Target, a plasmid stabilization system protein from Gracilinema caldarium: MNRDIVWSLDASDEFVEIILYITEHSGNNVARTIYEKIIKKIENLVDFPAIGRKVPELESVGNTEYYEIIESPWRIIYRYTENEVYIVSIIDGRRNIEEILYKKIIKGKIW

Starting nanobody: DVQLVESGGGLVQPGGSLRLSCAASESTPSMYLMAWYRQGPGEQRELVAVITRRGITAYADSVKGRFTISRDNAKNMVYLLMSNLRPEDTAVYYCNRLTSDPWGQGTQVTVSS

In silico complex, binder last:
Amino acid sequence: MNRDIVWSLDASDEFVEIILYITEHSGNNVARTIYEKIIKKIENLVDFPAIGRKVPELESVGNTEYYEIIESPWRIIYRYTENEVYIVSIIDGRRNIEEILYKKIIKGKIW
Amino acid sequence: DVQLVESGGGLVQPGGSLRLSCAASESTPSMYLMAWYRQGPGEQRELVAVITRRGITAYADSVKGRFTISRDNAKNMVYLLMSNLRPEDTAVYYCNRLTSDPWGQGTQVTVSS
Repeated sequence: MNRDIVWSLDASDEFVEIILYITEHSGNNVARTIYEKIIKKIENLVDFPAIGRKVPELESVGNTEYYEIIESPWRIIYRYTENEVYIVSIIDGRRNIEEILYKKIIKGKIW
Repeated sequence: DVQLVESGGGLVQPGGSLRLSCAASESTPSMYLMAWYRQGPGEQRELVAVITRRGITAYADSVKGRFTISRDNAKNMVYLLMSNLRPEDTAVYYCNRLTSDPWGQGTQVTVSS
């Protein structure tokens, strides 16, 4: 089972911006720890893509194809096929997630 | 499957400069988030720099201000320009798609005092 991990343009930028934010506010060691935790959780999806849960905010509007895993407070939103895990977005779960996800739906970045 | 080949390493004196290159066999979305890592003798592999397809970058504190990651998306290339090199920068340098597998052979950088 060799699924490729594919980062959306948004998710790749979001991940780096999160690391920059943590580095600035908490220092390089904390940022590296969080980076490693997030990457390890994403890598685990290669073998266990169904381990995440359905995204409640998307499920509530009828979209059941997106999953999330959590490295608190970060919600990592993805979908998968037999061959790929597609990382759609990484969002601070303390923000207005519904508004953020709704904007991505309008822009066609989810669905 | 994307193949990544590192090159540009060598022996350099402290204070010198090198530019590492990472050539990708093709352009795919799996390359949207690319990184340079390094592994010194007896050390764990560590992240040095990351770059997104749209050019957002981040650096390990130990190299900030001395190293510059860049990419040429038309040529499927990622670069690491290393300036003001120090002996502690001695390592094998790797590029990767921020995944654990597979790793290339890397390119050796040796900074001799």

The site runs from a target strand (Asp4 to Trp7), along the helix carrying Leu9, Asp10, Ser12, Asp13, Val16 and Leu20, to a helical surface bearing Tyr35, Ile39 and Glu43. The binder's CDR1 and CDR2 cover the first helix and the strand's end, while CDR3 reaches the strand and the other helical surface. Numbering is sequential along each chain, with no antibody scheme. All structures and outcomes here are computational predictions, judged at the interface, and none is measured.

Assuming the binder acquires S30I, the complex is predicted to be much less stable. Ser30 in CDR1 only grazes target Val6, and the isoleucine variant cannot be placed reliably. So small a contact does not explain the loss, though a branched side chain might disturb the loop's shape.

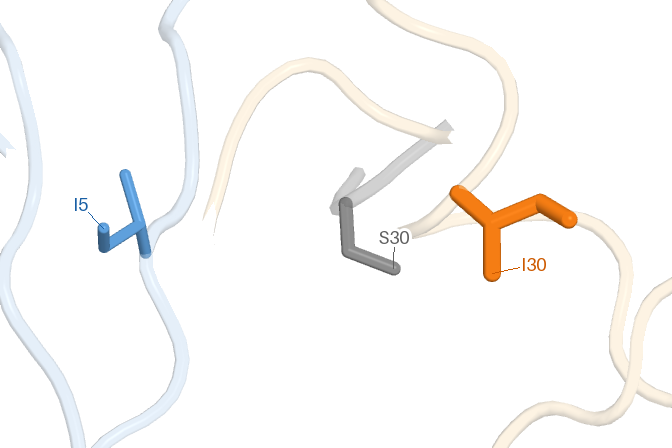
S30I overlaid on the earlier pose near target Ile5, with the old side chain gray, the new one orange and target residues blue. Each close-up shows one of several predicted models, with close polar atoms joined by dashes; the discussion ignores those that don't recur across predictions.

Here L33W/R54H/T57S sharply lowers predicted binding. Binder Leu33 rests on target Trp7 and Ser12, Arg54 forms salt bridges with target Asp10 and Asp13, and Thr57 is peripheral. The variant has no dependable pose. Tryptophan may crowd the interface, and histidine lacks arginine's reach and steady charge, but the effects cannot be separated.

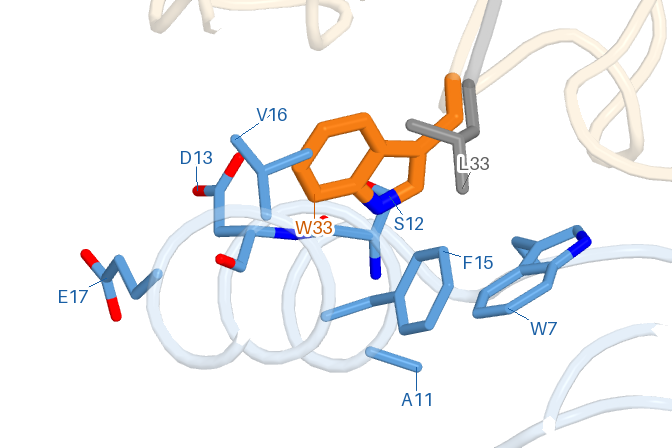
L33W overlaid on the earlier pose, with target Trp7, Ser12, Phe15 and Val16.

The V50Q/S100N mutant should bind far less avidly than the starting design. Binder Val50 lies against target Val16, and the backbone of Ser100 hydrogen-bonds to target Glu43. No clear binding arrangement emerges after the swaps. One plausible cost is putting a longer, polar glutamine into a contact between two valines.

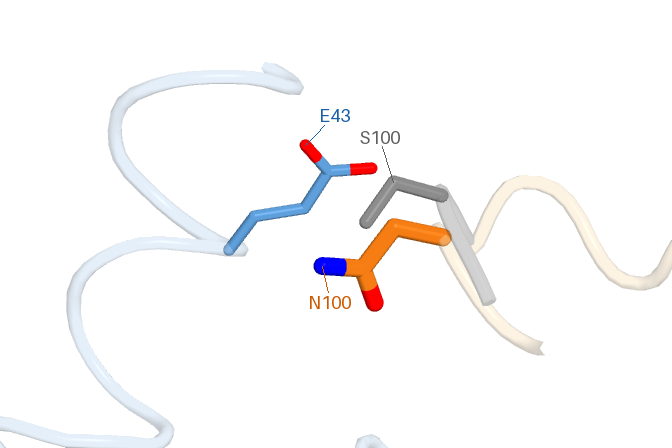
S100N overlaid on the earlier pose beside target Glu43.

T57I is likely an improvement. Threonine and isoleucine at this CDR2 position both merely brush target Val16 and Leu20, while binder Asp61 gains a hydrogen bond to target Asn28. The benefit may be indirect, through a small shift in how the binder sits. This becomes the best design so far, and later designs build on it.

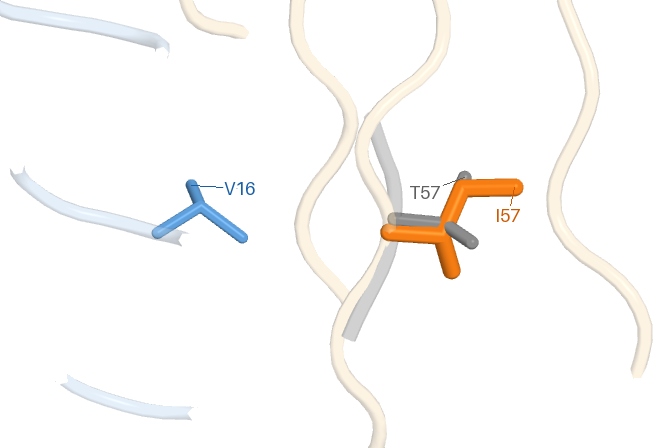
T57I beside target Val16.

In terms of binding, Y32S/T99N presumably makes the binder far inferior to the best design so far. Binder Tyr32 lies against target Ser8 and Leu9, whereas serine hydrogen-bonds to Ser12 and the Trp7 backbone. Asn99 trades threonine's packing on target Ile5 for a hydrogen bond to Glu43. Binder Leu98 gains contact with target Trp7, but Ile56 loses target Glu17. The new hydrogen bonds apparently do not repay the lost packing.

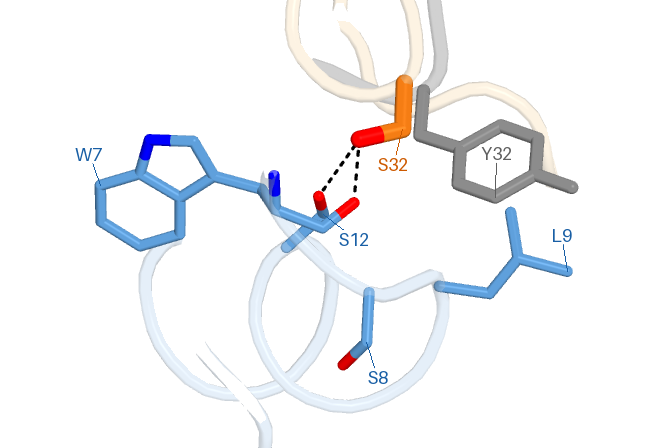
Y32S with target Trp7, Ser8, Leu9 and Ser12.

With Y32L/T52H/R97Y, the modelled complex is much less stable, and its geometry is uncertain. Besides replacing binder Tyr32 and Arg97, which only skims target Trp7, this design removes Thr52. That small side chain nestles among target Ser12, Asp13 and Val16 and hydrogen-bonds to Asp13, in a space that may not admit a histidine ring.

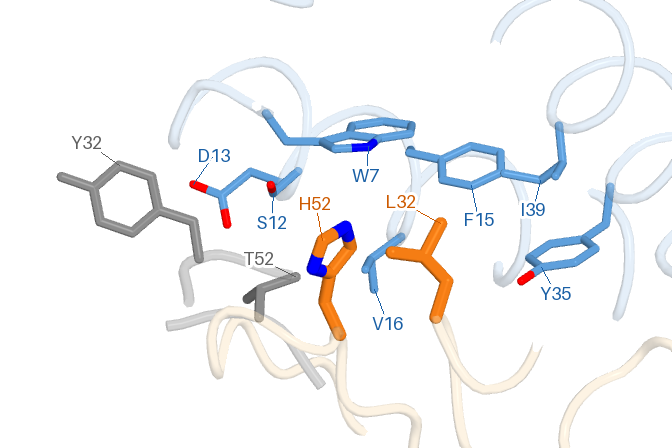
T52H and Y32L with target Trp7, Ser12, Asp13 and Val16.

L98M/S100D greatly lowers computed binding. In the best design so far, the backbone of binder Leu98 hydrogen-bonds to target Trp7, and Ser100 bonds to the backbone of target Arg3. The variant docks differently, with Met98 on target Leu20 and Asp100 lacking a steady partner. CDR3's hold on the strand may help set the binder's orientation.

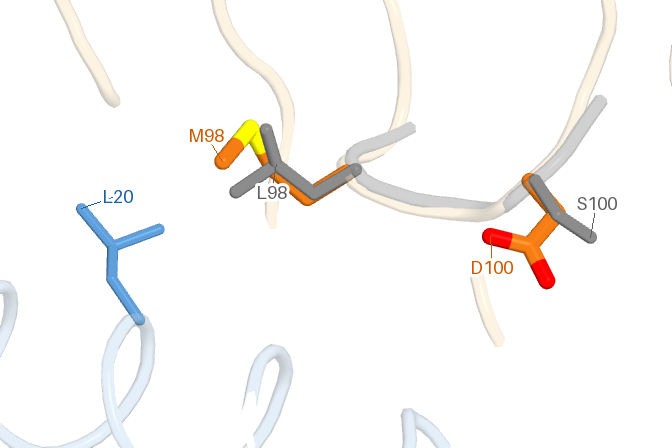
L98M/S100D near target Leu20, with the old binder overlaid on the new pose.

The R54K/S100R mutant is expected to bind much less avidly than the best design so far. Binder Lys54 keeps the salt bridge to target Asp13 but loses the one to Asp10 and the packing on Leu9. Arg100 exchanges the bond to target Arg3 for a salt bridge with Asp47, and Ser30 settles against target Val6. Arginine's broad guanidinium can span two carboxylates, so at position 54 charge alone may not suffice.

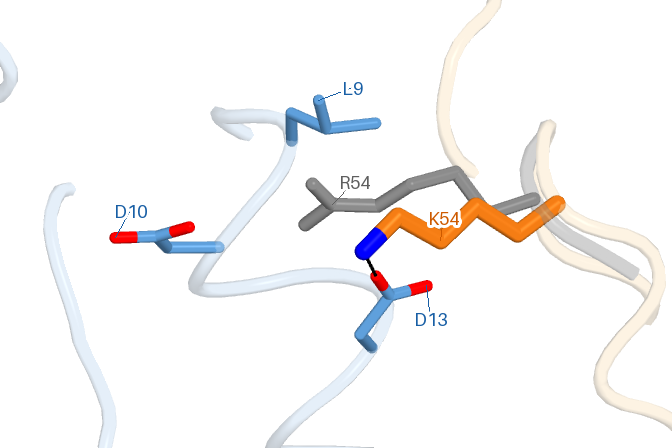
R54K with target Leu9, Asp10 and Asp13.

I56Y/R97V/D101V is likely a major setback. Binder Ile56 normally covers target Asp13, Val16 and Glu17, Arg97 contributes little contact, and Asp101 sits near the like-charged target Asp4. Although that repulsion is removed, the model finds no convincing pose. Tyrosine may be too large for the place isoleucine fills.

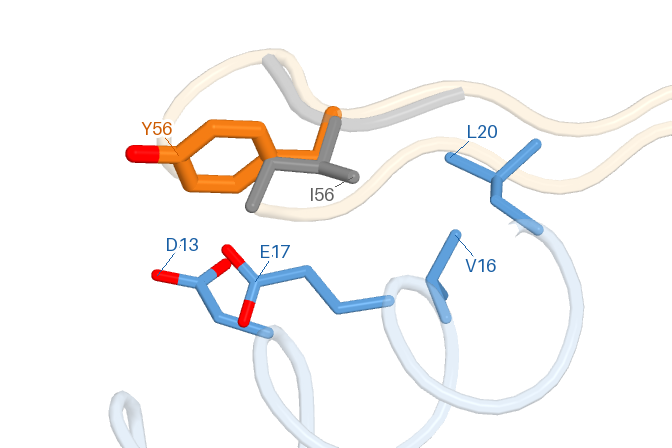
I56Y overlaid on the earlier pose, with target Asp13, Val16, Glu17 and Leu20.

Y32M/L33Y/I57F presumably leaves the binder far inferior to the best design so far. It changes both CDR1 side chains that cover target Trp7, Ser8, Leu9 and Ser12, and enlarges the peripheral residue 57. The pose is again unresolved. As with tryptophan, an aromatic ring at binder position 33 may crowd target Trp7.

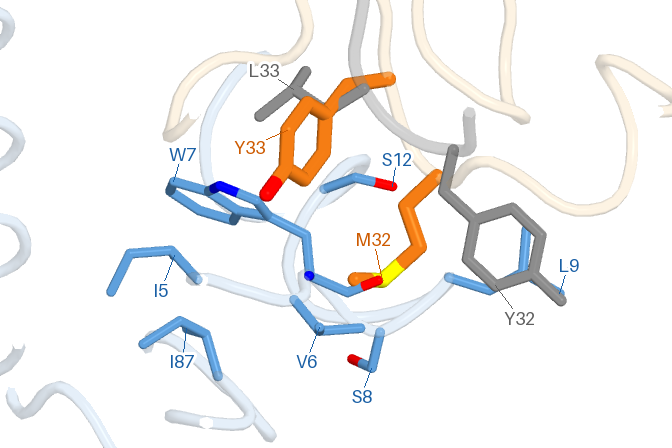
Y32M and L33Y overlaid on the earlier pose, with target Trp7, Ser8, Leu9 and Ser12.

Assuming the binder acquires L33V/R53K/D101P, the complex should be much less stable. No trustworthy placement results. Valine may fall short of target Trp7 and Ser12, lysine replaces an arginine that leans on target Leu9, and proline removes the charge near target Asp4 but constrains the CDR3 backbone. Any of these could contribute.

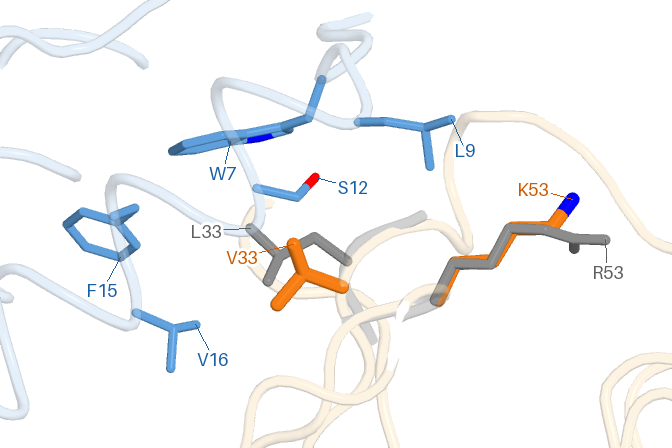
L33V and R53K with target Trp7, Leu9, Ser12 and Val16.

Here R54K/I56K steeply lowers predicted binding, leaving no well-defined complex. Binder Arg54 again gives way to lysine, and Ile56 loses its branched hydrophobic shape. A positive charge might seem suited to target Asp13 and Glu17, but position 56 also covers Val16, which probably prefers a nonpolar neighbor.

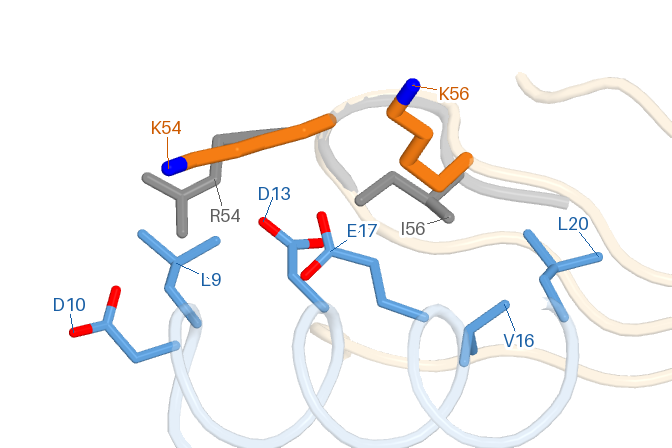
R54K/I56K overlaid on the earlier pose, with target Asp10, Asp13, Val16 and Glu17.

The L98F/S100G mutant should bind far less avidly than the best design so far. The original binder residues hydrogen-bond to target Trp7 and Arg3, and the variant cannot be docked with confidence. Phenylalanine adds bulk, while glycine drops the serine hydroxyl and may loosen CDR3.

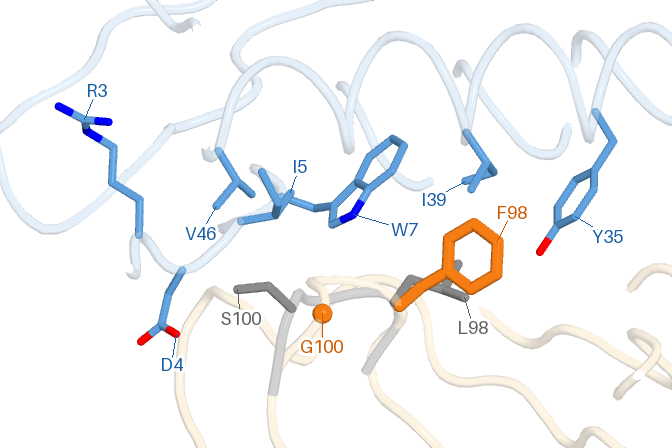
L98F/S100G overlaid on the earlier pose, with target Arg3, Trp7, Tyr35 and Ile39.

L98V/D101R is likely an improvement. Binder Val98 keeps the backbone hydrogen bond to target Trp7 and packs against Ile39, and Thr99 gains contact with target Ile42. Arg101 has no steady partner, but the negative charge near target Asp4 is gone. A snugger CDR3, reduced repulsion or both could be responsible. Both swaps carry forward in the new best design so far.

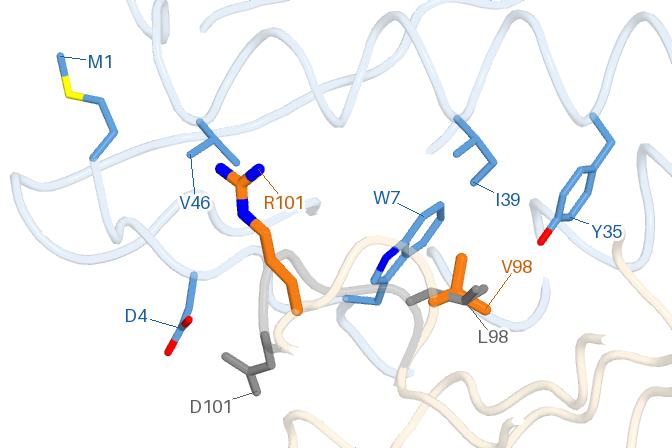
L98V/D101R with target Asp4, Trp7, Ile39 and Val46.

In terms of binding, T52L/T99Y presumably makes the binder far inferior to the best design so far. Binder Thr52 hydrogen-bonds to target Asp13, and Thr99 is now enclosed by target Ile5, Trp7, Ile39, Ile42 and Glu43, with a hydrogen bond to Trp7. The variant has no credible pose, perhaps because both swaps force larger side chains into tight spaces.

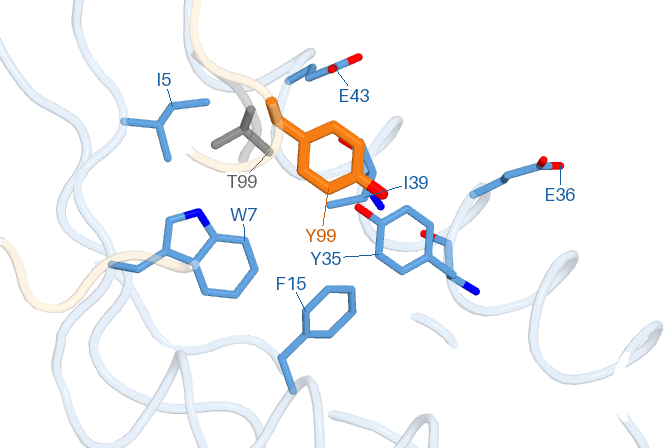
T99Y overlaid on the earlier pose, with target Ile5, Trp7, Ile39 and Glu43.

With Y32N/R53S/T99A, the complex is predicted to be more stable. Binder Asn32 hydrogen-bonds to the target's Trp7 backbone and, unlike the earlier serine, packs on Trp7 and Leu9. Ser53 nearly loses touch with target Leu9, and Ala99 retains only target Ile5 and Ile39. Meanwhile binder Arg97 bonds to the target's Ile5 backbone, and Arg101 forms a salt bridge with target Asp47. Smaller side chains may let the loops seat better, though no single swap can take the credit. This is now the best design so far.

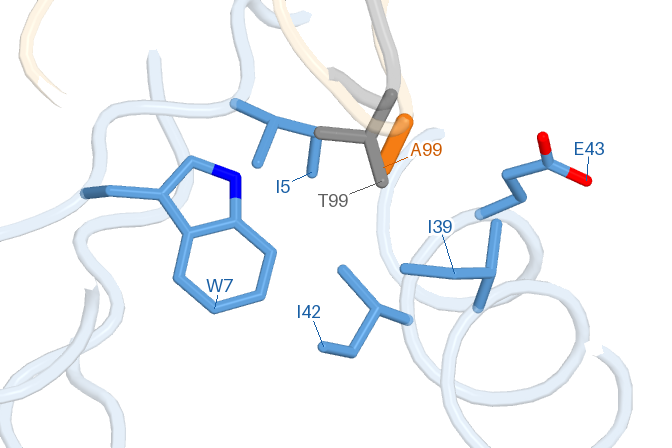
T99A with target Ile5, Trp7, Ile39, Ile42 and Glu43.

Here L33I keeps predicted binding about steady. Isoleucine still contacts target Trp7 and Ser12 but exchanges Phe15 for Val16, and binder Asn32 loses its packing on target Trp7. The two isomers seem to fill the space comparably, and Leu33 stays.

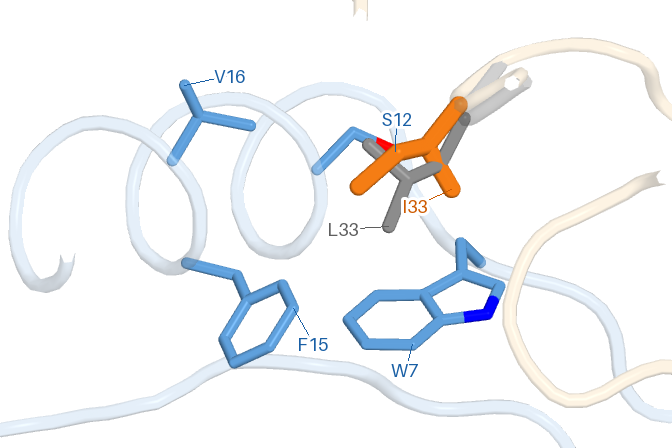
L33I with target Trp7, Ser12, Phe15 and Val16.

The V50T/R54M mutant should bind much less avidly than the best design so far. Binder Thr50 only grazes target Val16. Met54 just reaches target Asp13, losing both salt bridges and the hydrogen bond to the Leu9 backbone. Binder Asn32 also loses its Trp7 packing, and Arg97 and Arg101 lose their bonds to target Ile5 and Asp47. This suggests that weakening CDR2's grip unsettles the other loops.

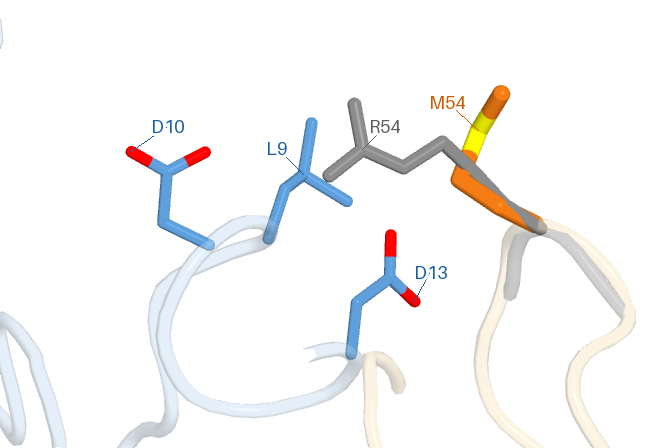
R54M with target Leu9, Asp10 and Asp13.

The best design overall carries Y32N/R53S/T57I/L98V/T99A/D101R. It has a confidently modelled interface and is predicted to bind far better than the start.

Final sequence: DVQLVESGGGLVQPGGSLRLSCAASESTPSMNLMAWYRQGPGEQRELVAVITSRGIIAYADSVKGRFTISRDNAKNMVYLLMSNLRPEDTAVYYCNRVASRPWGQGTQVTVSS

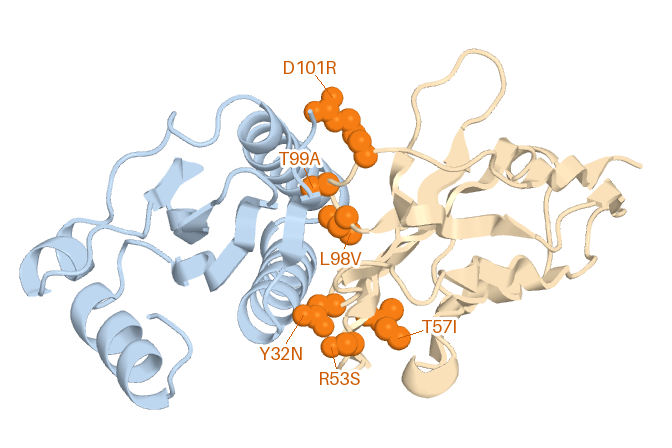
The final complex, with the target pale blue, the binder pale orange and side chains that differ from the start as orange spheres.

Against the target's acidic helix, the predictions favor binder Arg54 spanning Asp10 and Asp13, a small hydrogen-bonding Thr52, and aliphatic Val50 and Ile56 over Val16. Isoleucine is preferred to threonine at 57. Around target Trp7, they favor leucine or isoleucine at binder position 33, and Asn32, which both packs and hydrogen-bonds. In CDR3 they favor compact Val98 and Ala99 against target Ile39, Arg97 along the strand, and Arg101 facing Asp47. The unchanged framework residues Tyr37 and Leu47 meet target Tyr35, and Asp61 meets target Asn28.

The predictions disfavor aromatic rings at binder positions 33, 52, 56, 98 and 99, polar residues at 50, isoleucine at 30, and replacing Arg54 or Ser100. Apart from the results at 30 and 57 and the tolerance of Ile33, these preferences are inferred from swaps made together.